# Substitutions in a nanobody against heat shock cognate 70

The target was heat shock cognate 70, a molecular chaperone, from the fish Sinocyclocheilus grahami.

Target sequence: MVQEADQYRAEDEVQKEKITARNTLESLAFNMTSTVEDDKLKDKISAEDKKTIDKCIEVIAWLDRNQTAEKDEYEHQQKELEKVCNPIITKLYQGAGGMPGGMPGGFPGGAGSSPSSGPTIEEVD

Starting nanobody: QVQLQESGGGLVQAGGSLRLSCAVSGITISNIINYWYRQAPGKQRELVAIIVLKHATEYADSAKGRFTISRDNTKNTVYLQMDNLKPEDTAVYYCNARDNGINYWGQGTQVTVSS

Predicted structure:
């Protein structure tokens, strides 16, 4: 009885974590596609940056083919996509003089840009 | 209630063309992911094409260079232009809309390509 209840809770937590990881990856790919396709930013988006759309749609296609992937696989895909996306987001943020409204949660702290921001997310923890 | 209605299927000779339409109601397609799938008798359903937002598209290898996915946001409709059709393209074609983790499916439209 108790052992059975603990198993249901553990399985439920695993499914929640997988769903969250999948949705986070999908949202990143979708939002980055939206940012790069935004006509208001076309003067700030280079042809090289537009190649990021190819990576984003590749991730979306991967998600379709891997609907039963484990959390670690989703997180690996997200880490690889972030390597491509983060330089573009940083350029847009610094070049625009403010957030263009595409990535409100895009300040993970300490991307190595400026040390003037002493209070990072890591410090708050 | 979200509904997807495919149309434009039918019988066509090899080398011919068809344009499938998927009229969507109950959600707006401009901010979601749209797919076309197909399923031949006795086979698993397979992805044909994806469109994300304006211009981000991807195709299965079997469709590249022959099929084009597009959409008209003012009509809330997704299209699949199929050119140079082959008998192996014979299948039921399904439209899918994926909105915030939820998949909506149409009933499918039959495409039959005769040799």
């Amino acid at each position: 009885m108790v052992q059975e209840a603990d198993q249901y809770r553990a399985e439920d937590e695993v499914q929640k974590e997988k769903i969250t990881a999948r949705n986070t990856l999908e949202s990143l790919a979708f939002n980055m596609t939206s940012t790069v396709e935004d006509d208001k930013l076309k003067d700030k988006i280079s042809a090289e940056d537009k190649k990021t759309i190819d990576k984003c749609i590749e991730v979306i296609a991967w998600l379709d083919r891997n609907q039963t992937a484990e959390k670690d696989e989703y997180e690996h895909q997200q880490k690889e996509l972030e390597k491509v996306c983060n330089p573009i987001i940083t350029k847009l943020y610094q070049g625009a003089g403010g957030m263009p409204g595409g990535m409100p949660g895009g300040f993970p702290g300490g991307a190595g840009s400026s040390p003037s921001s002493g209070p990072t997310i890591e410090e708050v923890d | 209630q979200v509904q997807l209605q495919e149309s434009g299927g039918g019988l066509v000779q090899a080398g011919g063309s068809l344009r499938l339409s998927c009229a969507v109601s109950g959600i707006t397609i401009s901010n979601i992911i749209n797919y076309w799938y197909r399923q031949a008798p006795g086979k698993q359903r397979e992805l044909v094409a994806i469109i994300v937002l304006k211009h981000a598209t991807e195709y299965a290898d079997s469709a590249k260079g022959r099929f084009t996915i597009s959409r008209d946001n003012t009509k809330n409709t997704v299209y699949l232009q199929m050119d140079n059709l082959k008998p192996e393209d014979t299948a039921v074609y399904y439209c899918n809309a994926r909105d915030n983790g939820i998949n909506y499916w149409g009933q499918g439209t039959q495409v039959t390509v005769s040799s």

All structures and binding effects described here were computed, and none was measured. Residues are numbered sequentially along each chain, without an antibody numbering scheme.

The starting design sat against a helical face of the target. Binder I33 in CDR1 and I50, V52 and L53 in CDR2 covered a largely nonpolar patch around target F30, T33, I57 and I60. The backbone of binder residues 54 to 56 hydrogen-bonded to target E37, and binder K54 formed a salt bridge with target D39. Binder Y35 and the framework residue Y37 met target D64, while R98 in CDR3 paired with target E26. This design served as the initial running best.

## Step 1: V52→I

Binder V52 in CDR2 lay against target F30, T33, I57 and I60. Replacing it with isoleucine was predicted to weaken binding. I52 touched the same residues, so its extra carbon found no new partner and may have crowded a space that valine already filled. V52 stayed.

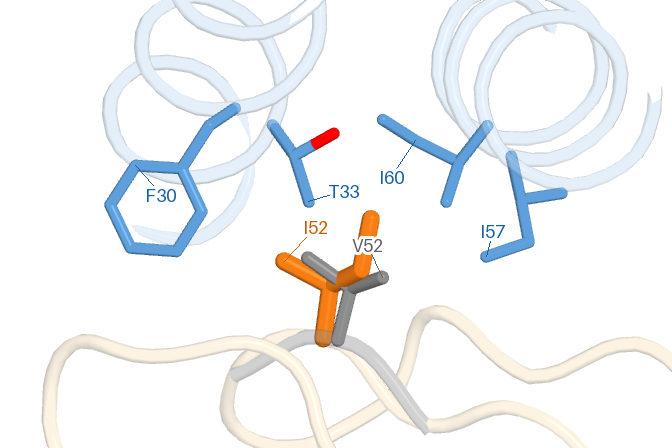
V52→I among target F30, T33, I57 and I60, with the old side chain gray, the new one orange and target residues blue. Here and below, any dashes link polar atoms that lie close in one sampled model; some don't hold up in repeat predictions, and the text doesn't count them.

## Step 2: T57→S

Binder T57 in CDR2, which only grazed target I57, became serine. The substitution was predicted to be severely damaging, and no reliable binding pose emerged. So faint a contact does not explain the result, although threonine's branched side chain may have helped hold the local backbone in shape.

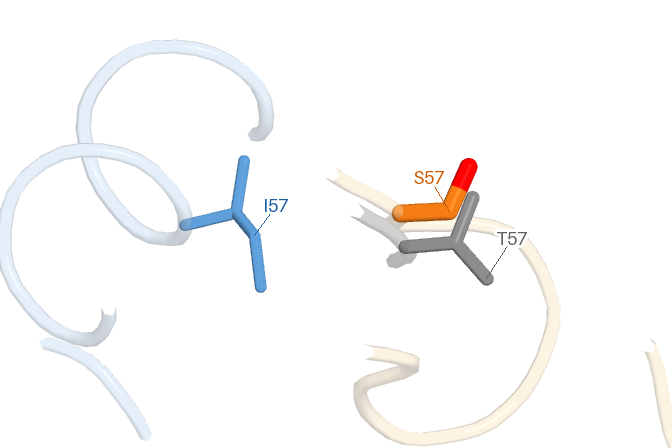
T57→S beside target I57.

## Step 3: R98→W

Tryptophan replaced binder R98, which formed a salt bridge with target E26 but also lay near the like charge of target R22. Predicted affinity was much lower, and the complex could not be modelled with confidence. Losing the charge or forcing a rigid ring into this polar spot could each have been responsible.

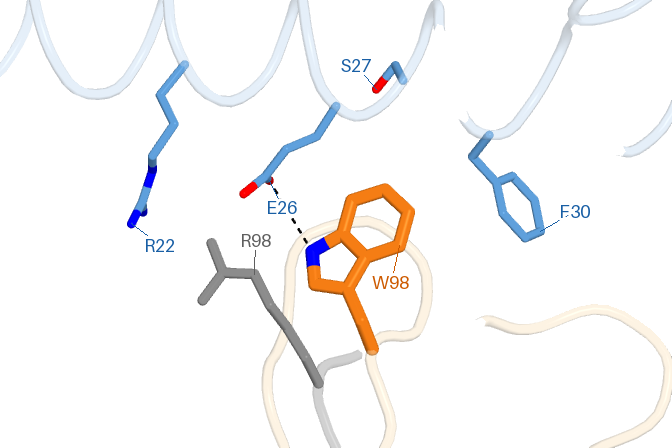
R98→W near target R22, E26, S27 and F30.

## Step 4: N31→Y/I32→L/Y35→R

In CDR1, binder N31 and I32 brushed target F30, and Y35 rested on target D64. Changing them to tyrosine, leucine and arginine was predicted to diminish binding sharply. The variant had no dependable pose. Arginine might seem a natural partner for an aspartate, but its effect could not be separated from those of the other substitutions.

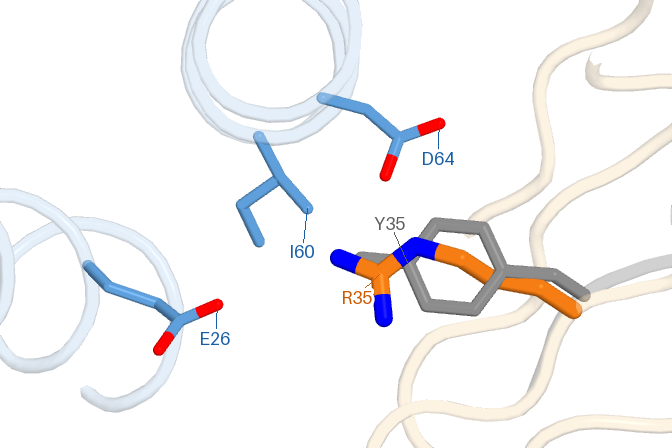
Y35→R with target E26, I60 and D64.

## Step 5: K54→G

Binder K54 paired with target D39 through its side chain and hydrogen-bonded to target E37 through its backbone. Glycine here was predicted to be very harmful, leaving the nanobody's placement uncertain. It removed the positive charge facing an acidic patch and probably also loosened the loop that held E37.

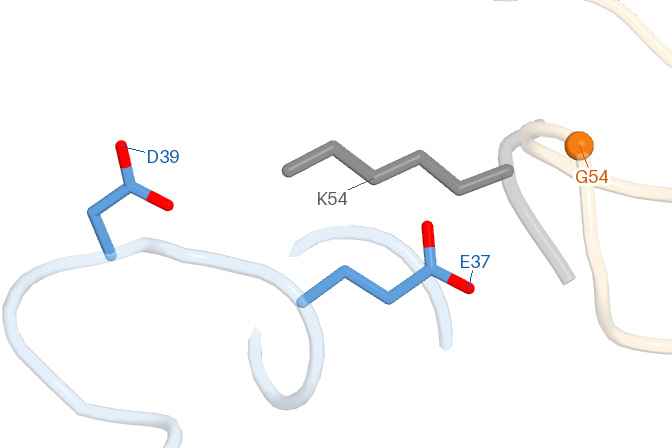
K54→G next to target E37 and D39.

## Step 6: I33→L

Binder I33, in contact with target E26, F30 and I60, was exchanged for its isomer leucine. This was predicted to weaken binding greatly, and no trustworthy pose was found. The two side chains are similar in size and hydrophobicity, which suggested that isoleucine's shape, branched next to the backbone, mattered here.

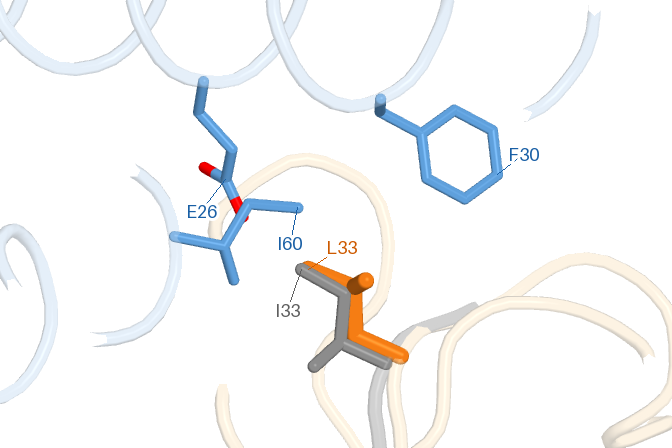
I33→L against target E26, F30 and I60.

## Step 7: A56→L

Binder A56 made a backbone hydrogen bond to target E37. With leucine in its place, predicted affinity fell steeply and the model settled on no convincing arrangement. A backbone bond can require a close approach, and the larger side chain may not have fitted.

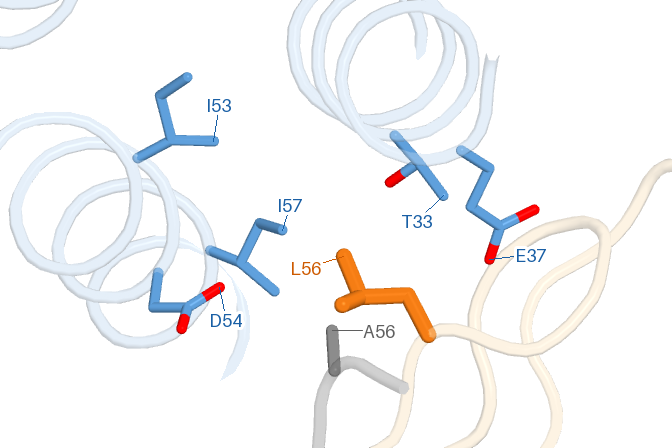
A56→L near target T33, E37, I53, D54 and I57.

## Step 8: I32→L/Y35→F/R98→E

Binder I32 lightly touched target F30, Y35 lay on target D64, and R98 paired with target E26. Substituting leucine, phenylalanine and glutamate was predicted to be highly damaging, with no credible pose. Reversing the charge beside E26 was a plausible cause, though it was not tested alone. The starting design remained the running best.

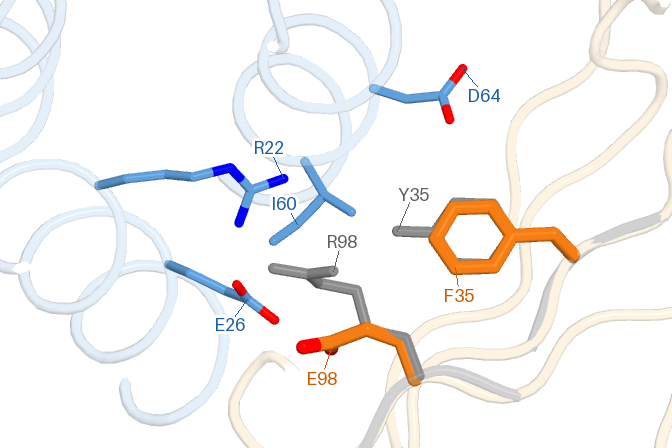
R98→E and Y35→F laid onto the earlier design's pose, with target R22, E26, I60 and D64.

## Step 9: I32→V/L53→V/D99→R

Binder I32 grazed target F30, L53 covered target F30, T33 and S34, and D99 in CDR3 had no stable target contact. The first two became valine and the third arginine. Together they were predicted to boost binding greatly, and this variant became the running best.

V32 still only skimmed F30. V53 kept leucine's partners and added target E37, while R99 lay against F30. Elsewhere, binder K54 gained a hydrogen bond to the backbone of E37, and binder R98 switched its salt bridge from target E26 to D64. A shorter residue at 53 may have let CDR2 settle closer, and trading a negative charge for a positive one may have suited this acidic surface. No substitution could be credited individually.

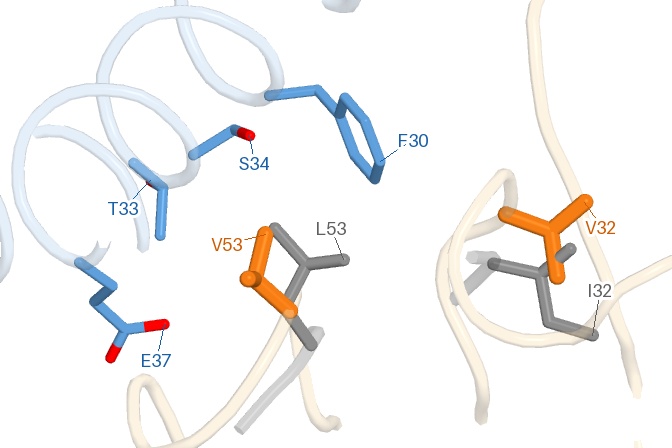
L53→V and I32→V with target F30, T33, S34 and E37.

## Step 10: Y35→M/R98→N/R99→H

In the new running best, binder Y35 rested on target D64, R98 formed a salt bridge with it, and R99 contacted target F30. Switching to methionine, asparagine and histidine was predicted to be strongly harmful. No pose could be assigned with confidence. Removing both arginines probably reduced attraction to the target, but the loss of the tyrosine ring could also have contributed.

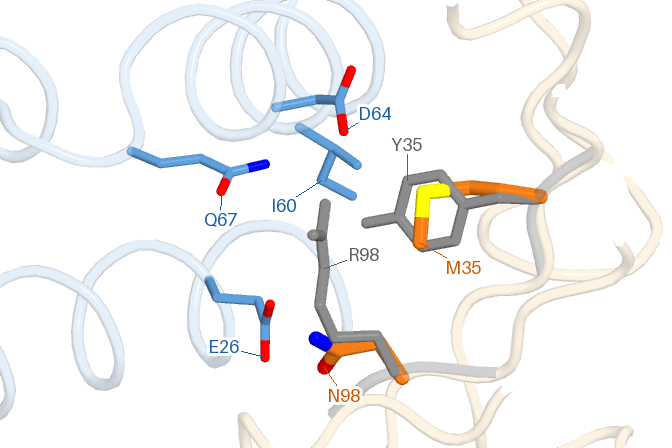
R98→N and Y35→M laid onto the earlier design's pose, with target E26, I60, D64 and Q67.

## Step 11: H55→S

Binder H55, which held target E37 through a backbone hydrogen bond, became serine. The substitution was predicted to be tolerated, with no clear gain, and was not carried forward. S55 preserved the backbone bond and added a side-chain hydrogen bond to E37, while the salt bridge from binder R98 to target D64 disappeared. These changes may have offset each other, or neither may have mattered much.

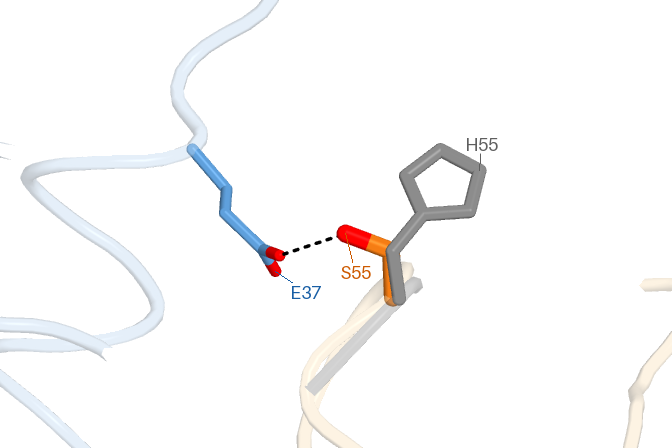
H55→S beside target E37.

## Step 12: V53→R/R98→L/N100→R

Binder V53 touched target F30, T33, S34 and E37, and R98 paired with target D64. Binder N100 hydrogen-bonded to target S27 and, through its backbone, to target E26. Introducing arginine, leucine and arginine, respectively, was predicted to diminish binding substantially.

R53 gained a hydrogen bond to S34 but left F30. L98 lay against E26 with no salt bridge, and R100 made no lasting contact. Binder H55 came to rest on E37, but K54 lost its packing there and its bond to the E37 backbone, and binder I33 lost E26. The variant had a higher net positive charge, so charge apparently could not make up for a poorer fit.

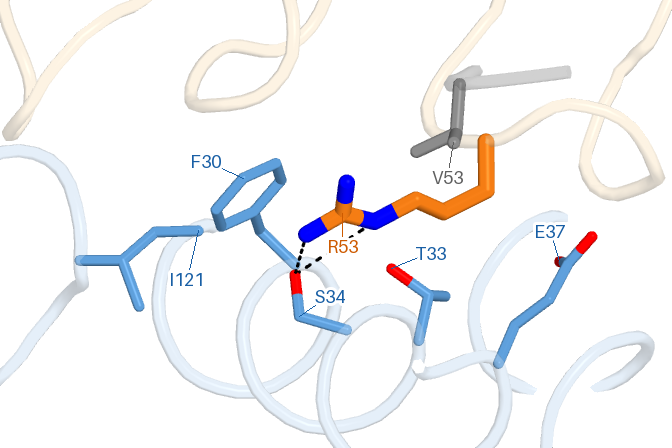
V53→R with target F30, T33, S34 and E37.

## Step 13: I50→L/V53→P/E58→H

In CDR2, binder I50 covered target I57, I60 and A61, V53 lay across target F30, T33, S34 and E37, and E58 touched target I57. With leucine, proline and histidine at these positions, predicted affinity was far lower and the pose was unresolved. Proline may have distorted the loop leading to E37, or leucine may have fitted the nonpolar patch poorly.

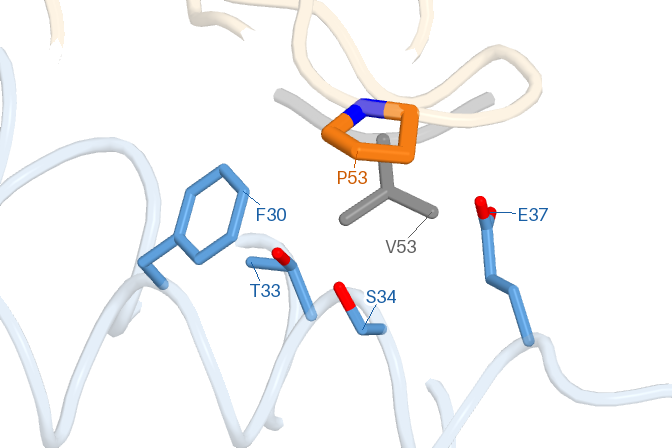
V53→P with target F30, T33, S34 and E37.

## Step 14: H55→Y

Tyrosine replaced binder H55, whose contact was the backbone bond to target E37. This was predicted to be harmless but no real improvement, so histidine stayed. Y55 kept the bond and laid its ring against E37. Histidine, serine and tyrosine all fared alike, suggesting that this position contributed mainly through its backbone.

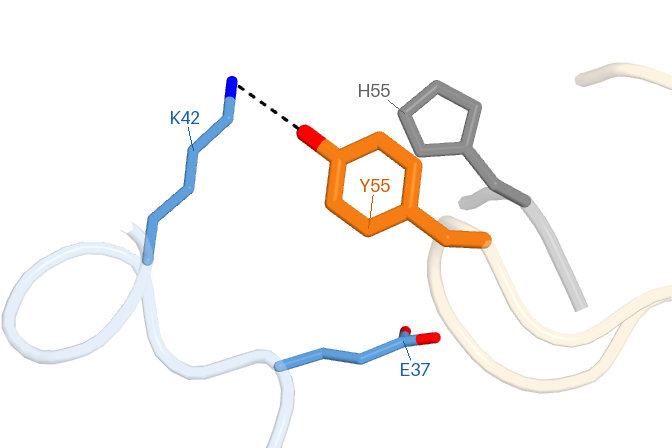
H55→Y near target E37 and K42.

## Step 15: E58→Y

Binder E58, whose acidic side chain lay on the nonpolar target I57, became tyrosine. The substitution was predicted to strengthen binding and entered the running best. Y58 kept the I57 contact, extended onto target A61 and hydrogen-bonded to target R65. Tyrosine probably suited this border of the patch because its ring could cover nonpolar surface while its hydroxyl reached a polar partner.

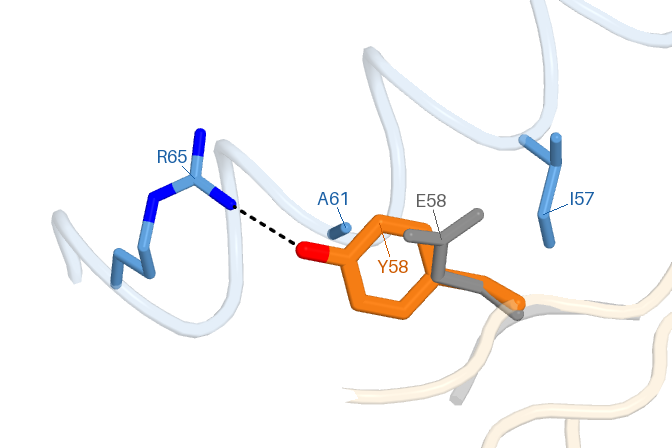
E58→Y with target I57, A61 and R65.

## Step 16: G101→F

Binder G101 in CDR3 made a backbone hydrogen bond to target N23. Phenylalanine here left predicted affinity essentially unchanged and was not retained. F101 lost that bond and instead leaned on target R22 and L63, apparently exchanging a polar contact for packing of similar value.

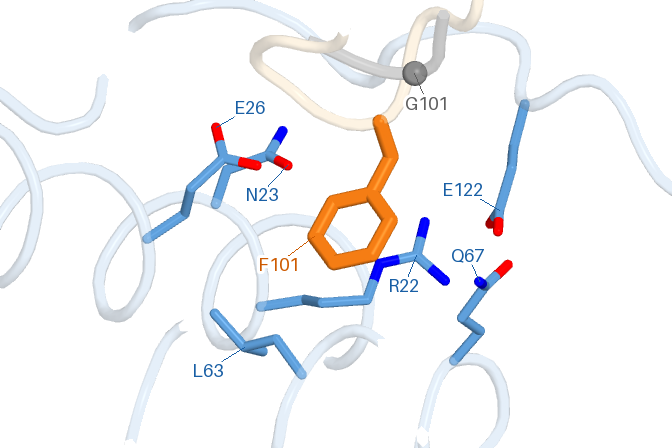
G101→F near target R22, N23, E26, L63 and Q67.

## Step 17: I33→F

Binder I33, still against target E26, F30 and I60, became phenylalanine. Predicted affinity was lower, and isoleucine was kept. F33 reached the same residues, but binder V52 lost its contact with I60, as though the ring had nudged the neighbouring packing apart. Together with the leucine result, this pointed to a shape requirement beyond hydrophobicity.

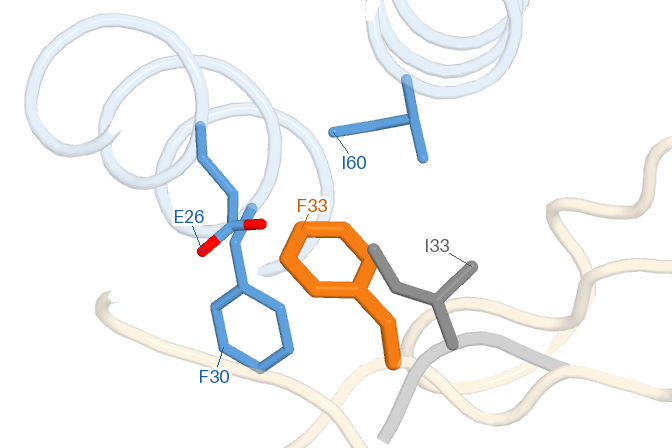
I33→F against target E26, F30 and I60.

## The final design

The best design overall came from step 15 and carried I32→V/L53→V/E58→Y/D99→R. Its interface was modelled with confidence, and its predicted affinity was much higher than that of the start.

Final sequence: QVQLQESGGGLVQAGGSLRLSCAVSGITISNVINYWYRQAPGKQRELVAIIVVKHATYYADSAKGRFTISRDNTKNTVYLQMDNLKPEDTAVYYCNARRNGINYWGQGTQVTVSS

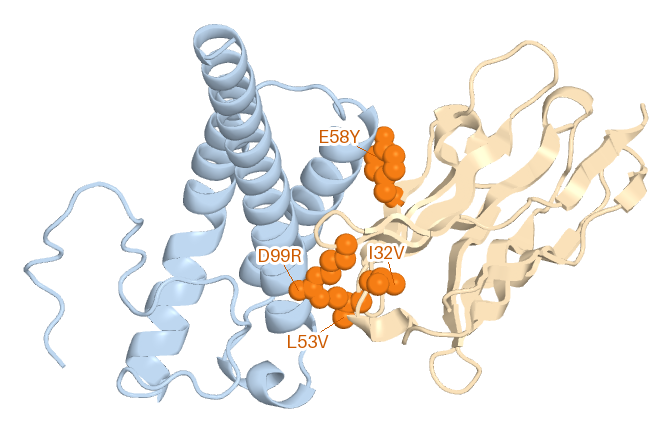
The final complex, with the target pale blue, the binder pale orange and the side chains that differ from the start as orange spheres.

## What this target wants from a binder

The predictions favored closely fitted aliphatic side chains over target F30, T33, I57 and I60, supplied by binder I33, I50, V52 and V53. Isoleucine at 33 and valine at 52 outperformed the alternatives tried, while the support for I50 and V53 came from combined substitutions. At the border, tyrosine at 58 joined packing on target I57 and A61 to a hydrogen bond with target R65.

Around that core, the models favored well-placed polar partners. The backbone of binder residues 54 to 56 held target E37, with lysine at 54 for target D39, a small alanine at 56 and threonine next door at 57. Target D64 was met by binder Y37, L47 and R98. Binder R99 covered target F30, and N100 hydrogen-bonded to target E26 and S27. Binder positions 55 and 101 accepted other side chains without a predicted gain.

The predictions argued against adding bulk at binder positions 33, 52 or 56, removing the lysine at 54, or replacing R98, although most R98 variants also carried other changes. They also discouraged treating conservative swaps as safe, since I33→L and T57→S were each predicted to weaken binding greatly.